# Designing an antibody against a Salmonella fimbrial chaperone

How does an antibody grip a surface that water already suits? This site on a fimbrial biogenesis chaperone from Salmonella enterica mixes serines, threonines and exposed backbone with charged groups, prolines and phenylalanines. Covering the greasy rings is favorable, but each buried polar group needs a partner to replace the water it loses. All structures and binding effects here come from computation, and none are laboratory measurements.

The target sequence: MDVADKVSWSVSGKTITATNPTPFYMNTSQASFNGKKLKMDKSYIPPFSDEKYPLPGNEIKGTVTWSVIGDYGETREKTFSVK

The starting antibody Fv: VH: QVQLVQSGAEVKKPGASVKLSCKASGYTFTDFLIHWVRQAPGQSLEWLGWINPGAGGAQYSQKFQDRVTITRDTSARTSYMELSSLRSGDTAVYFCARADYKRRKPGLDYWGKGTLVTVSS VL: DIQMTQSPDSLAVSLGERATINCKSSQSLDLPGFKNALLAWYQQKPGQPPKVLIYWTSKRASGVPDRFSASGSGTDFTLTISSLQAADVAVYYCHQQLSVPETFGQGTKVEIK

Predicted starting complex, target first:
């Protein structure tokens, strides 16, 4: 089980938000929505929290692609469908 | 005082859909996850998913992902759960419950009284 | 999916005696860097919703009497009622929140002997 799979993404208004319901920091190297890069001030999503980013473009549905950095520097790509 | 008030019982035929509501009061609605959990008669609890009412993000049990949608209306402080393509095995009491995840208390600390959904021909 | 198996399915305990309920997960619930697992316990009486007793393996929820205690790690978890009271007659469920889907044990019915 990869605990990063518990992270959920959603769009509301002009904001795209990651929800991390886990006790782990989700160390991230990048994220994009429908191929458009998110402006991330931090390279992580804190535990038990949500992080908000400006919505890139006008689309409210689509796919988030994001990269989780493991303890040994390995990168795992994750996708999430925003319905 | 914290309350989760759920909608009334439903009787449905196979193939129909049902949309249940869960209205929260007595706390900041957007700061807590809302989970949906069902219990068939005489059976254990079965997790359906959760929603972050502040952000609108949800997670679903893969068993139900094609049939369940969890939403919310923040101005009404209400979460909704819609289950489609109903079958007799969906007969159950459907609960909503909250989790204080931001204070690191992810257990389901307050529950609604549940809504009975009966699916029969 | 992580399956949660409780034992026994039912038990009868004399008033004032100890009741012990076990919960076993099909996979380790250990969280690297944490002493406790995301494992909760609930009490459910007939016609009522569940009520949280324990979260984080061993932390009592607000208003829960200290006769309720819990412990465990890995795949093995225990809820203990140190001195059973009539109000404790209920079905008890364990709940793991490590994986999607979250899962519950099948329940343990506690009765007065």

Residues are numbered sequentially along each chain, without an antibody numbering scheme. Each mutant is built on, and compared with, the best design so far, called the baseline.

1. What does heavy-chain Gly57Glu do in CDR-H2? Result: predicted binding is far weaker. Gly57 makes a backbone hydrogen bond to target Ser10, whereas the mutant cannot be placed reliably on the target at all. Glycine probably allows a close approach or a backbone shape that glutamate cannot match.

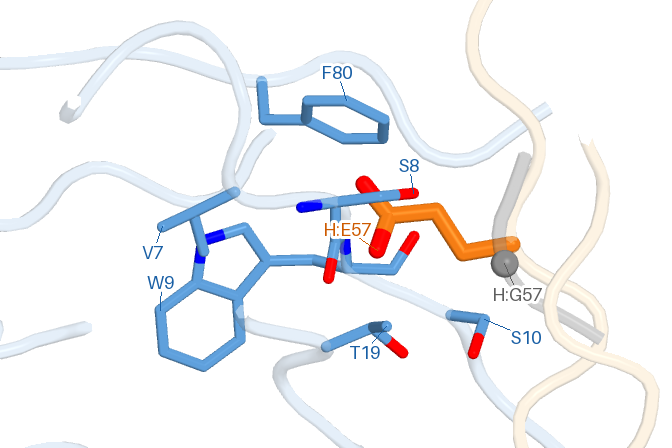
Heavy-chain Gly57Glu overlaid on the earlier pose near target Ser8, Trp9 and Ser10, with the old side chain gray, the new one orange and target residues blue. Here and below, any dashes link polar atoms that lie close in one sampled model; only those that persist from model to model count as bonds in the text.

2. How do heavy-chain Leu33Ile and light-chain Pro32Tyr fare together? Result: the modelled interface deteriorates sharply. Isoleucine, like leucine, only grazes target Pro21. Pro32 rests against target Phe24, but tyrosine merely brushes Phe24 and Asp71, and heavy-chain Trp50 loses target Ser8. New contacts elsewhere do not compensate, and either swap could be responsible.

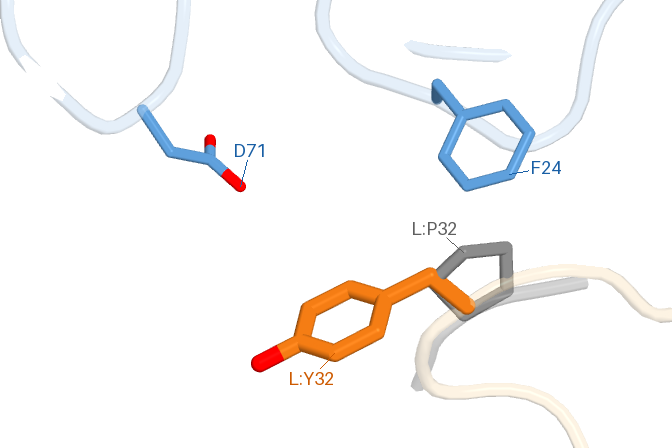
Light-chain Pro32Tyr with target Phe24 and Asp71.

3. What happens with light-chain Phe34Lys in CDR-L1? Result: the swap is expected to enhance affinity, and it enters the baseline. Both side chains lie against target Pro23 and Phe24, so the contacts alone do not explain the gain. Lysine's long hydrocarbon stem may cover these rings adequately while its charged tip stays in water.

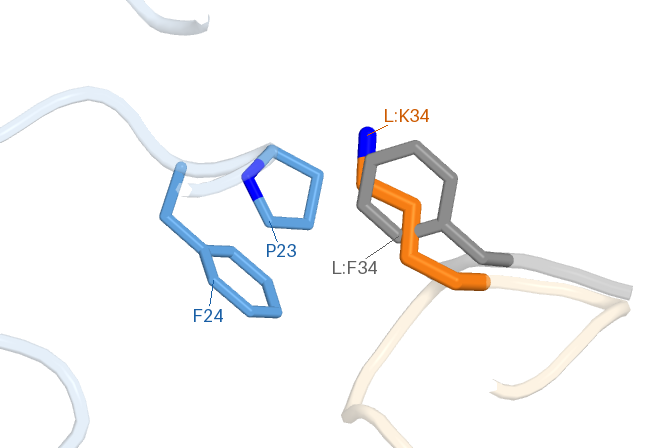
Light-chain Phe34Lys with target Pro23 and Phe24.

4. How does light-chain Gln97Leu affect CDR-L3? Result: it scores far below the baseline. The backbone hydrogen bond to target Lys6 survives, leaving no visible cause at the interface. The glutamine amide may support the loop in a way that a hydrocarbon cannot.

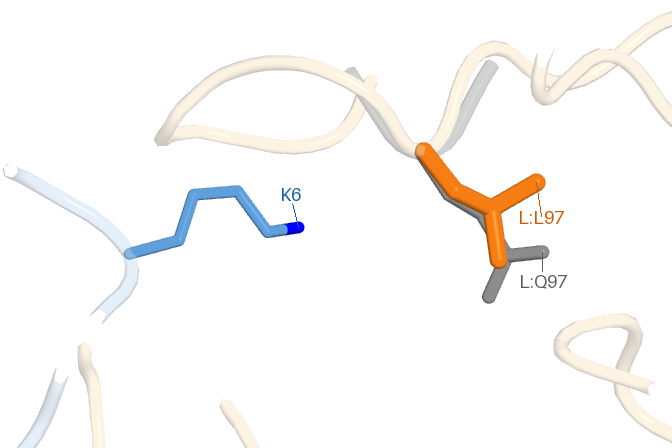
Light-chain Gln97Leu with target Lys6.

5. What if light-chain Gln97Leu is paired with heavy-chain Ala99Leu? Result: the pair is predicted to impair binding. Heavy-chain position 99 has no lasting contact with the target in either form, and light-chain Leu97 again keeps the bond to target Lys6. Heavy-chain Tyr101 slips off target Pro21. The penalty is smaller than for Gln97Leu alone, for reasons the contacts leave open.

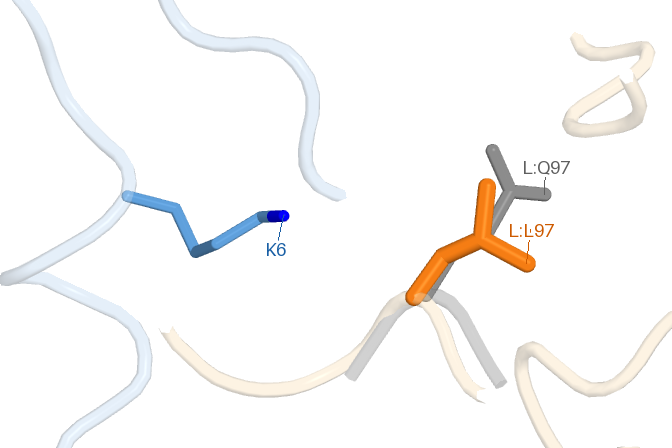
Light-chain Gln97Leu in the double mutant, with target Lys6.

6. What comes of heavy-chain Arg104Pro with light-chain Glu102Trp? Result: the mutant is expected to reduce affinity greatly. In the baseline, Arg104 leans on target Phe48 and Glu102 forms a salt bridge with target Lys6. The mutant finds no dependable binding position. Proline restricts the backbone and tryptophan removes a complementary charge, but their effects cannot be separated.

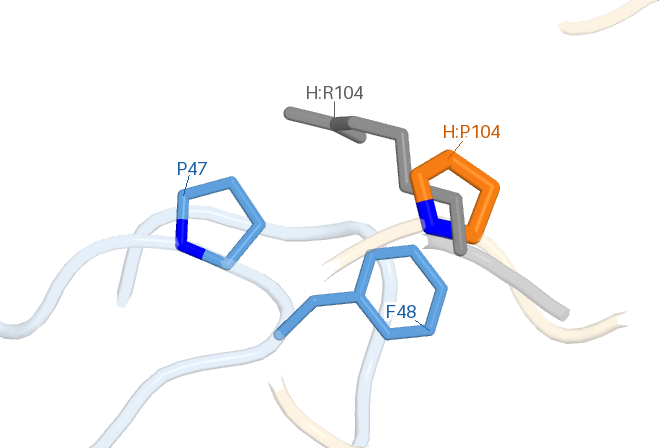
Heavy-chain Arg104Pro overlaid on the earlier pose, with target Pro47 and Phe48.

7. And heavy-chain Lys102Asn with light-chain Leu38Ile? Result: predicted binding is much weaker. Neutral, shorter asparagine gives up lysine's salt bridge to target Asp50, while isoleucine keeps leucine's contact with target Pro23. Heavy-chain Gln59 also loses hydrogen bonds to the backbone of target Lys6 and Val7. The missing charge is a plausible cause, though neither swap is tested alone.

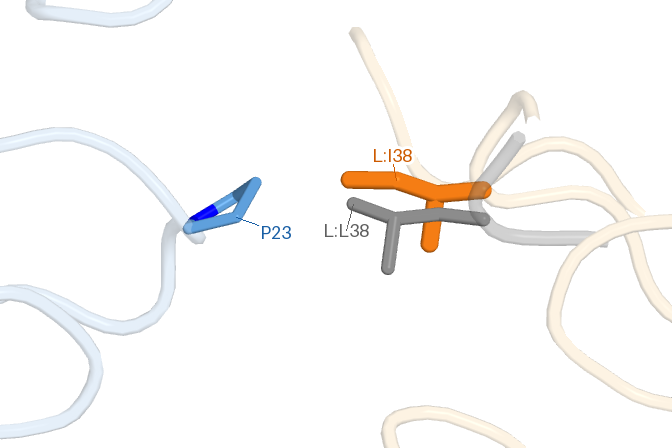
Light-chain Leu38Ile with target Pro23.

8. What does heavy-chain Arg104Lys do in CDR-H3? Result: the modelled interface deteriorates severely. Lysine keeps both the positive charge and the contact with target Phe48, so neither is enough. Arginine's flat guanidinium group may suit an aromatic face better than lysine's compact amine does.

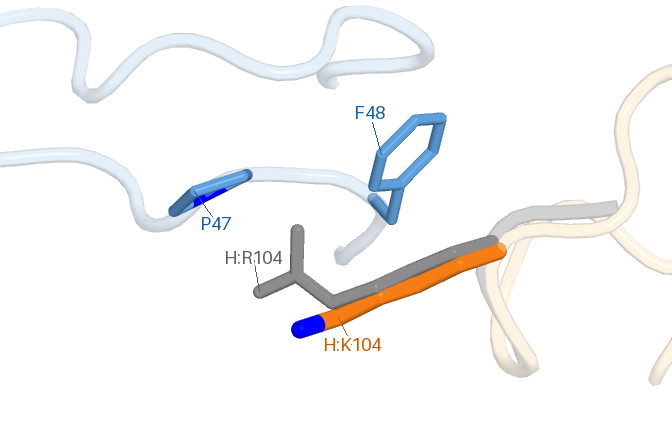
Heavy-chain Arg104Lys with target Pro47 and Phe48.

9. How do heavy-chain Arg103Gly and light-chain Asp30Tyr perform? Result: the mutant scores above the baseline, and both swaps are carried forward. Neither position holds onto the target before or after. However, heavy-chain Tyr101 gains hydrogen bonds to the backbone of target Ser49 and Asp50 and nestles against Asp50, while heavy-chain Lys102 loses its salt bridge there. CDR-H3 seems to settle differently, though neither swap can take sole credit.

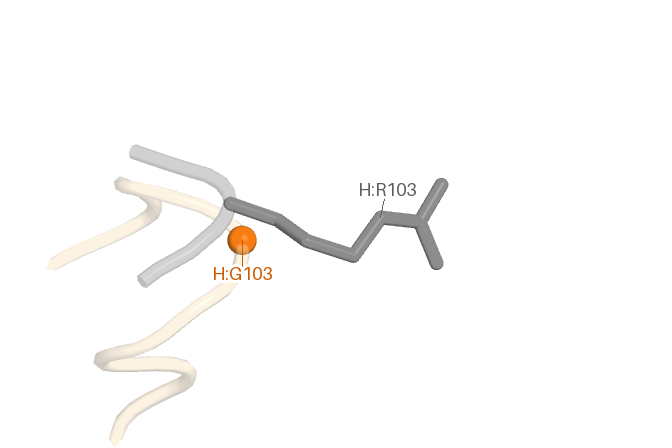
Heavy-chain Arg103Gly, with no target residue near enough to draw.

10. What is the effect of light-chain Pro32Phe? Result: it is predicted to impair binding. Proline's contact with target Phe24 is faint in this baseline, and phenylalanine trades it for an equally faint one with target Asp71. Heavy-chain Tyr101 loses its new backbone bonds as the Lys102 salt bridge returns. Together with the tyrosine mutant, this suggests that proline's loop-shaping ring is more useful here than aromatic bulk.

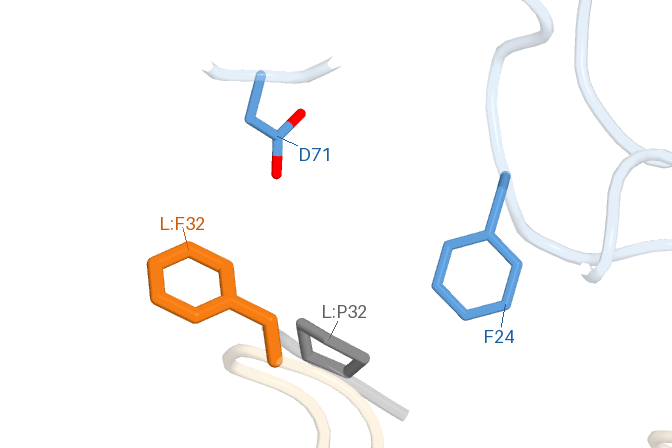
Light-chain Pro32Phe with target Phe24 and Asp71.

11. How about heavy-chain Asn52Asp? Result: predicted binding is far weaker. Asparagine hydrogen-bonds to target Thr19 and Asp50. Aspartate keeps the Thr19 contact but replaces a hydrogen-bond donor with a negative charge right beside Asp50, and heavy-chain Tyr101 loses some of its hold there too. The shape is almost unchanged, so repulsion is the likely cause.

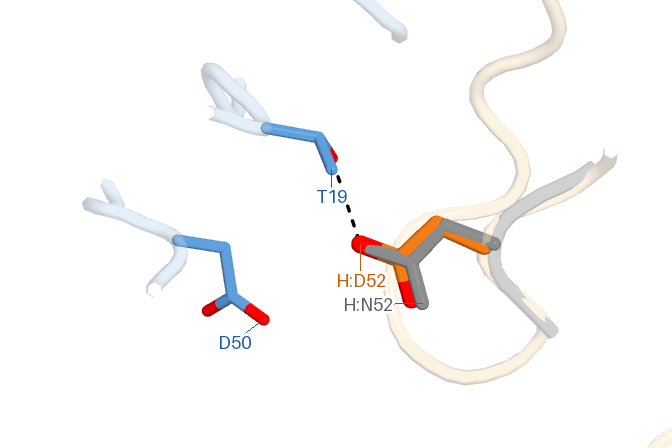
Heavy-chain Asn52Asp with target Thr19 and Asp50.

12. What follows from heavy-chain Gln59Asn with light-chain Ser99Ile? Result: the pair scores below the baseline. Glutamine bonds to the backbone of target Asp5, Lys6 and Val7. The shorter asparagine gains a bond to target Ser8 but loses Val7 and the packing against Lys6. Isoleucine still meets target Met1 but lacks Ser99's backbone bond to Lys6. Both swaps loosen contact with the same stretch, so either may contribute.

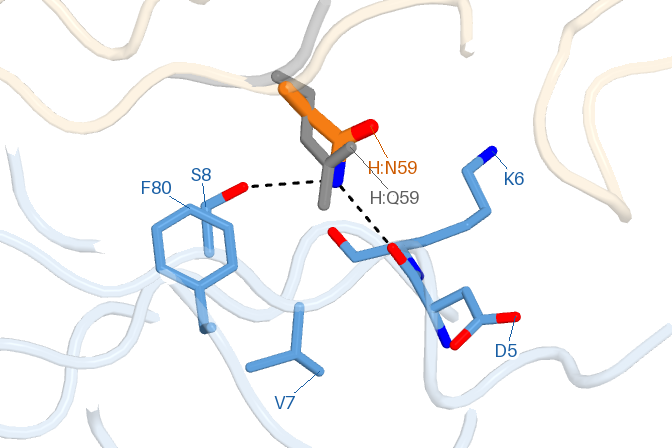
Heavy-chain Gln59Asn with target Asp5, Lys6, Val7 and Ser8.

13. Where does heavy-chain Gly56Ile lead? Result: the modelled interface gets much worse. Glycine skims target Ser10, and isoleucine adds only glancing contact with target Val11 and Ser12. Meanwhile, heavy-chain Gln59 and Tyr101 lose hydrogen bonds to the target backbone. A branched side chain probably distorts this glycine-rich turn.

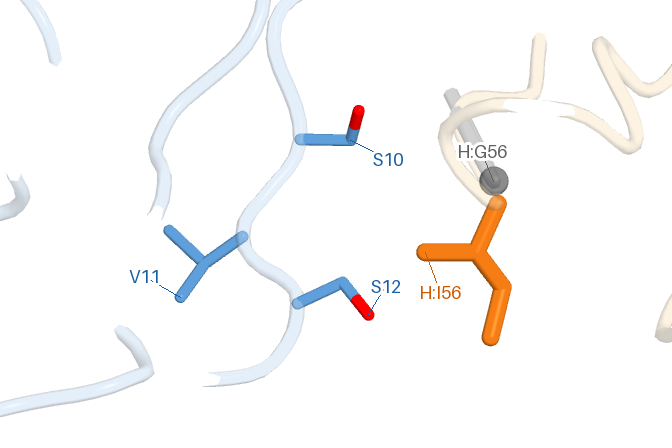
Heavy-chain Gly56Ile with target Ser10, Val11 and Ser12.

14. What does heavy-chain Ala55His bring? Result: it is expected to reduce affinity substantially. Alanine touches target Thr17 and bonds through its backbone to target Ser10. Histidine keeps Thr17 and hydrogen-bonds to Ser10 and Thr19, but the original backbone bond is gone, and heavy-chain Tyr101 loses target Pro21. The ring may need more room than this spot offers.

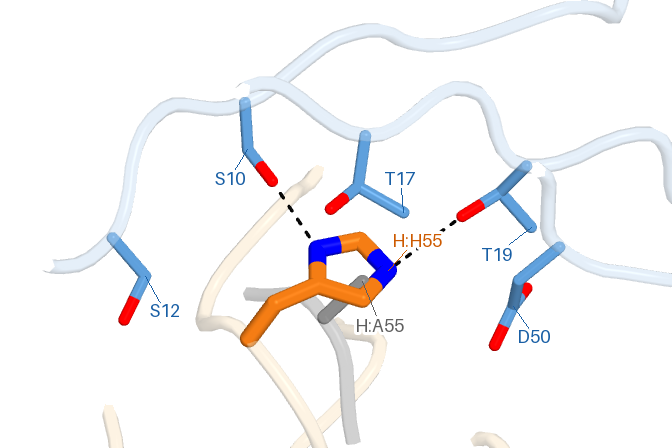
Heavy-chain Ala55His with target Ser10, Thr17 and Thr19.

15. How does heavy-chain Leu33Val fare in CDR-H1? Result: it scores far below the baseline. Leucine's slight contact with target Pro21 disappears. Heavy-chain Trp50 and Ala58 also let go of target Ser8, and new contacts appear at target Lys83, suggesting a shifted pose. Leu33 may prop up CDR-H2, which would also fit the loss of Trp50's Ser8 contact in the isoleucine mutant.

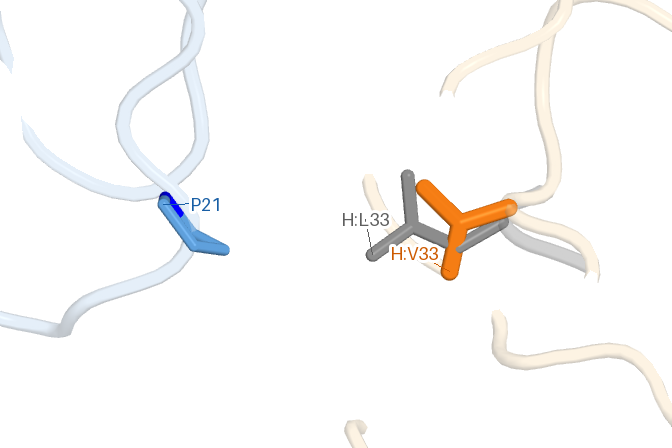
Heavy-chain Leu33Val with target Pro21.

16. What about light-chain Pro101Ser in CDR-L3? Result: predicted binding is stronger, and the swap joins the baseline. Neither residue engages the target directly, but neighboring light-chain Val100 now reaches target Asp5. Heavy-chain Pro106 meets target Phe48 and heavy-chain Lys102 regains its salt bridge to target Asp50, although heavy-chain Tyr101 gives up Pro21 and its bonds to the target backbone. Removing proline's constraint may let the loops seat better.

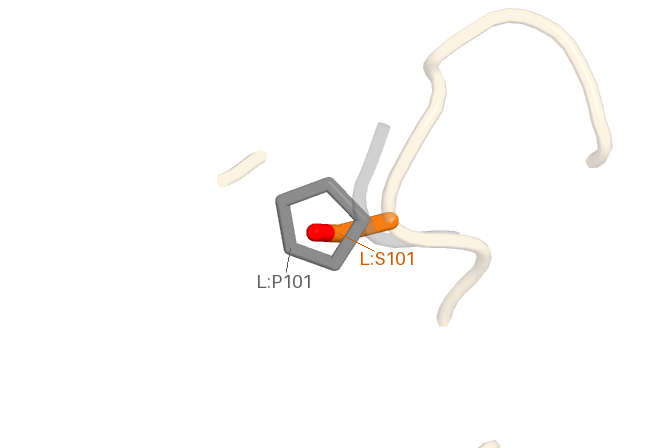
Light-chain Pro101Ser, with no target residue close enough to show.

17. What does light-chain Leu98Met do? Result: predicted binding is about the same, so leucine stays. Methionine keeps the contact with target Met1 and extends to target Phe24. Other contacts rearrange: light-chain Leu31 gains target Val3, while light-chain Lys34 loses its packing and hydrogen bond with target Pro23. The gains and losses appear to cancel.

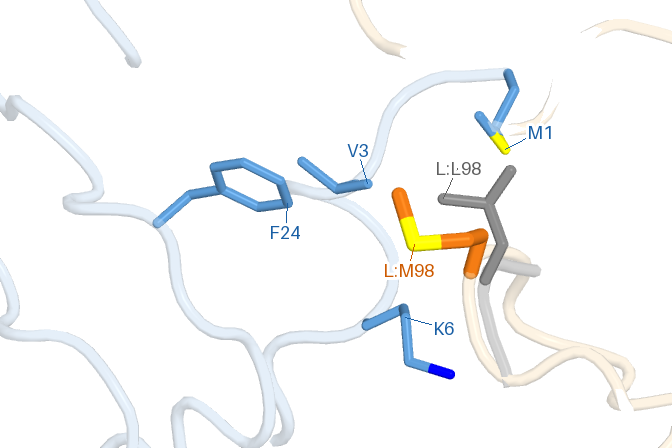
Light-chain Leu98Met with target Met1, Val3, Lys6 and Phe24.

18. How do heavy-chain Ala55Leu and light-chain Val100Thr combine? Result: they are predicted to impair binding badly. Leucine keeps alanine's contacts with target Ser10 and Thr17 but also presses its hydrocarbon against charged target Asp50 and Lys52. Threonine, like valine, touches target Asp5 and Lys6, and heavy-chain Pro106 loses target Phe48. Crowding at position 55 would agree with the histidine result, but threonine may share the blame.

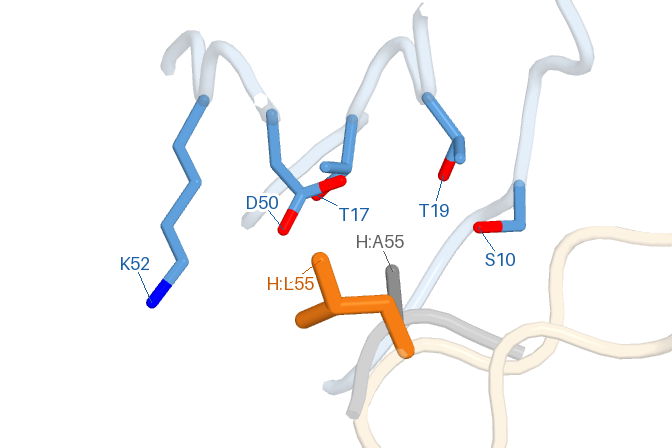
Heavy-chain Ala55Leu with target Thr17, Asp50 and Lys52.

The best design is mutant 16, which carries heavy-chain Arg103Gly and light-chain Asp30Tyr, Phe34Lys and Pro101Ser. It scores far above the starting antibody, and its interface is modelled with confidence.

The final sequence: VH: QVQLVQSGAEVKKPGASVKLSCKASGYTFTDFLIHWVRQAPGQSLEWLGWINPGAGGAQYSQKFQDRVTITRDTSARTSYMELSSLRSGDTAVYFCARADYKGRKPGLDYWGKGTLVTVSS VL: DIQMTQSPDSLAVSLGERATINCKSSQSLYLPGKKNALLAWYQQKPGQPPKVLIYWTSKRASGVPDRFSASGSGTDFTLTISSLQAADVAVYYCHQQLSVSETFGQGTKVEIK

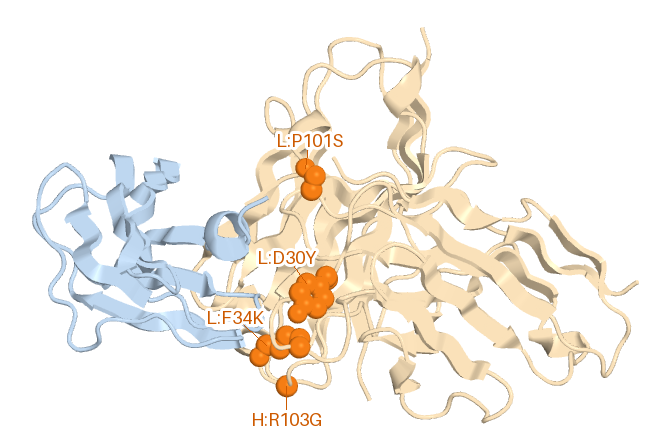
The final complex, with the target pale blue, the antibody pale orange and side chains that differ from the start as orange spheres.

What does this target want? Along its Ser8 and Ser10 strand, the predictions favor a close backbone fit, with alanine at heavy-chain 55 and glycine at 56 and 57. Heavy-chain Trp50 covers target Ser8, Thr19 and Pro21, apparently supported by heavy-chain Leu33. At target Asp50, they favor hydrogen-bond donors, heavy-chain Asn52 and Tyr101, with Lys102 offering a salt bridge that comes and goes.

Target Phe48 is best served by heavy-chain Arg104, alongside heavy-chain Tyr101 and Pro106 and light-chain Trp56. Target Pro23 and Phe24 take hydrocarbon contact from light-chain Leu31, Leu38 and Lys34, the last also bonding to Pro23's backbone. Around target Lys6, the favored partners are polar: heavy-chain Gln59 and light-chain Gln97, Ser99 and Glu102. Target Met1 accepts either leucine or methionine at light-chain 98.

The predictions argue against bulk in the CDR-H2 turn, negative charge beside target Asp50, aromatic rings at light-chain 32, and assuming that a similar side chain is a safe substitute. They favor keeping the close-fitting core and exploring its edges and the nearby loop positions that shape it.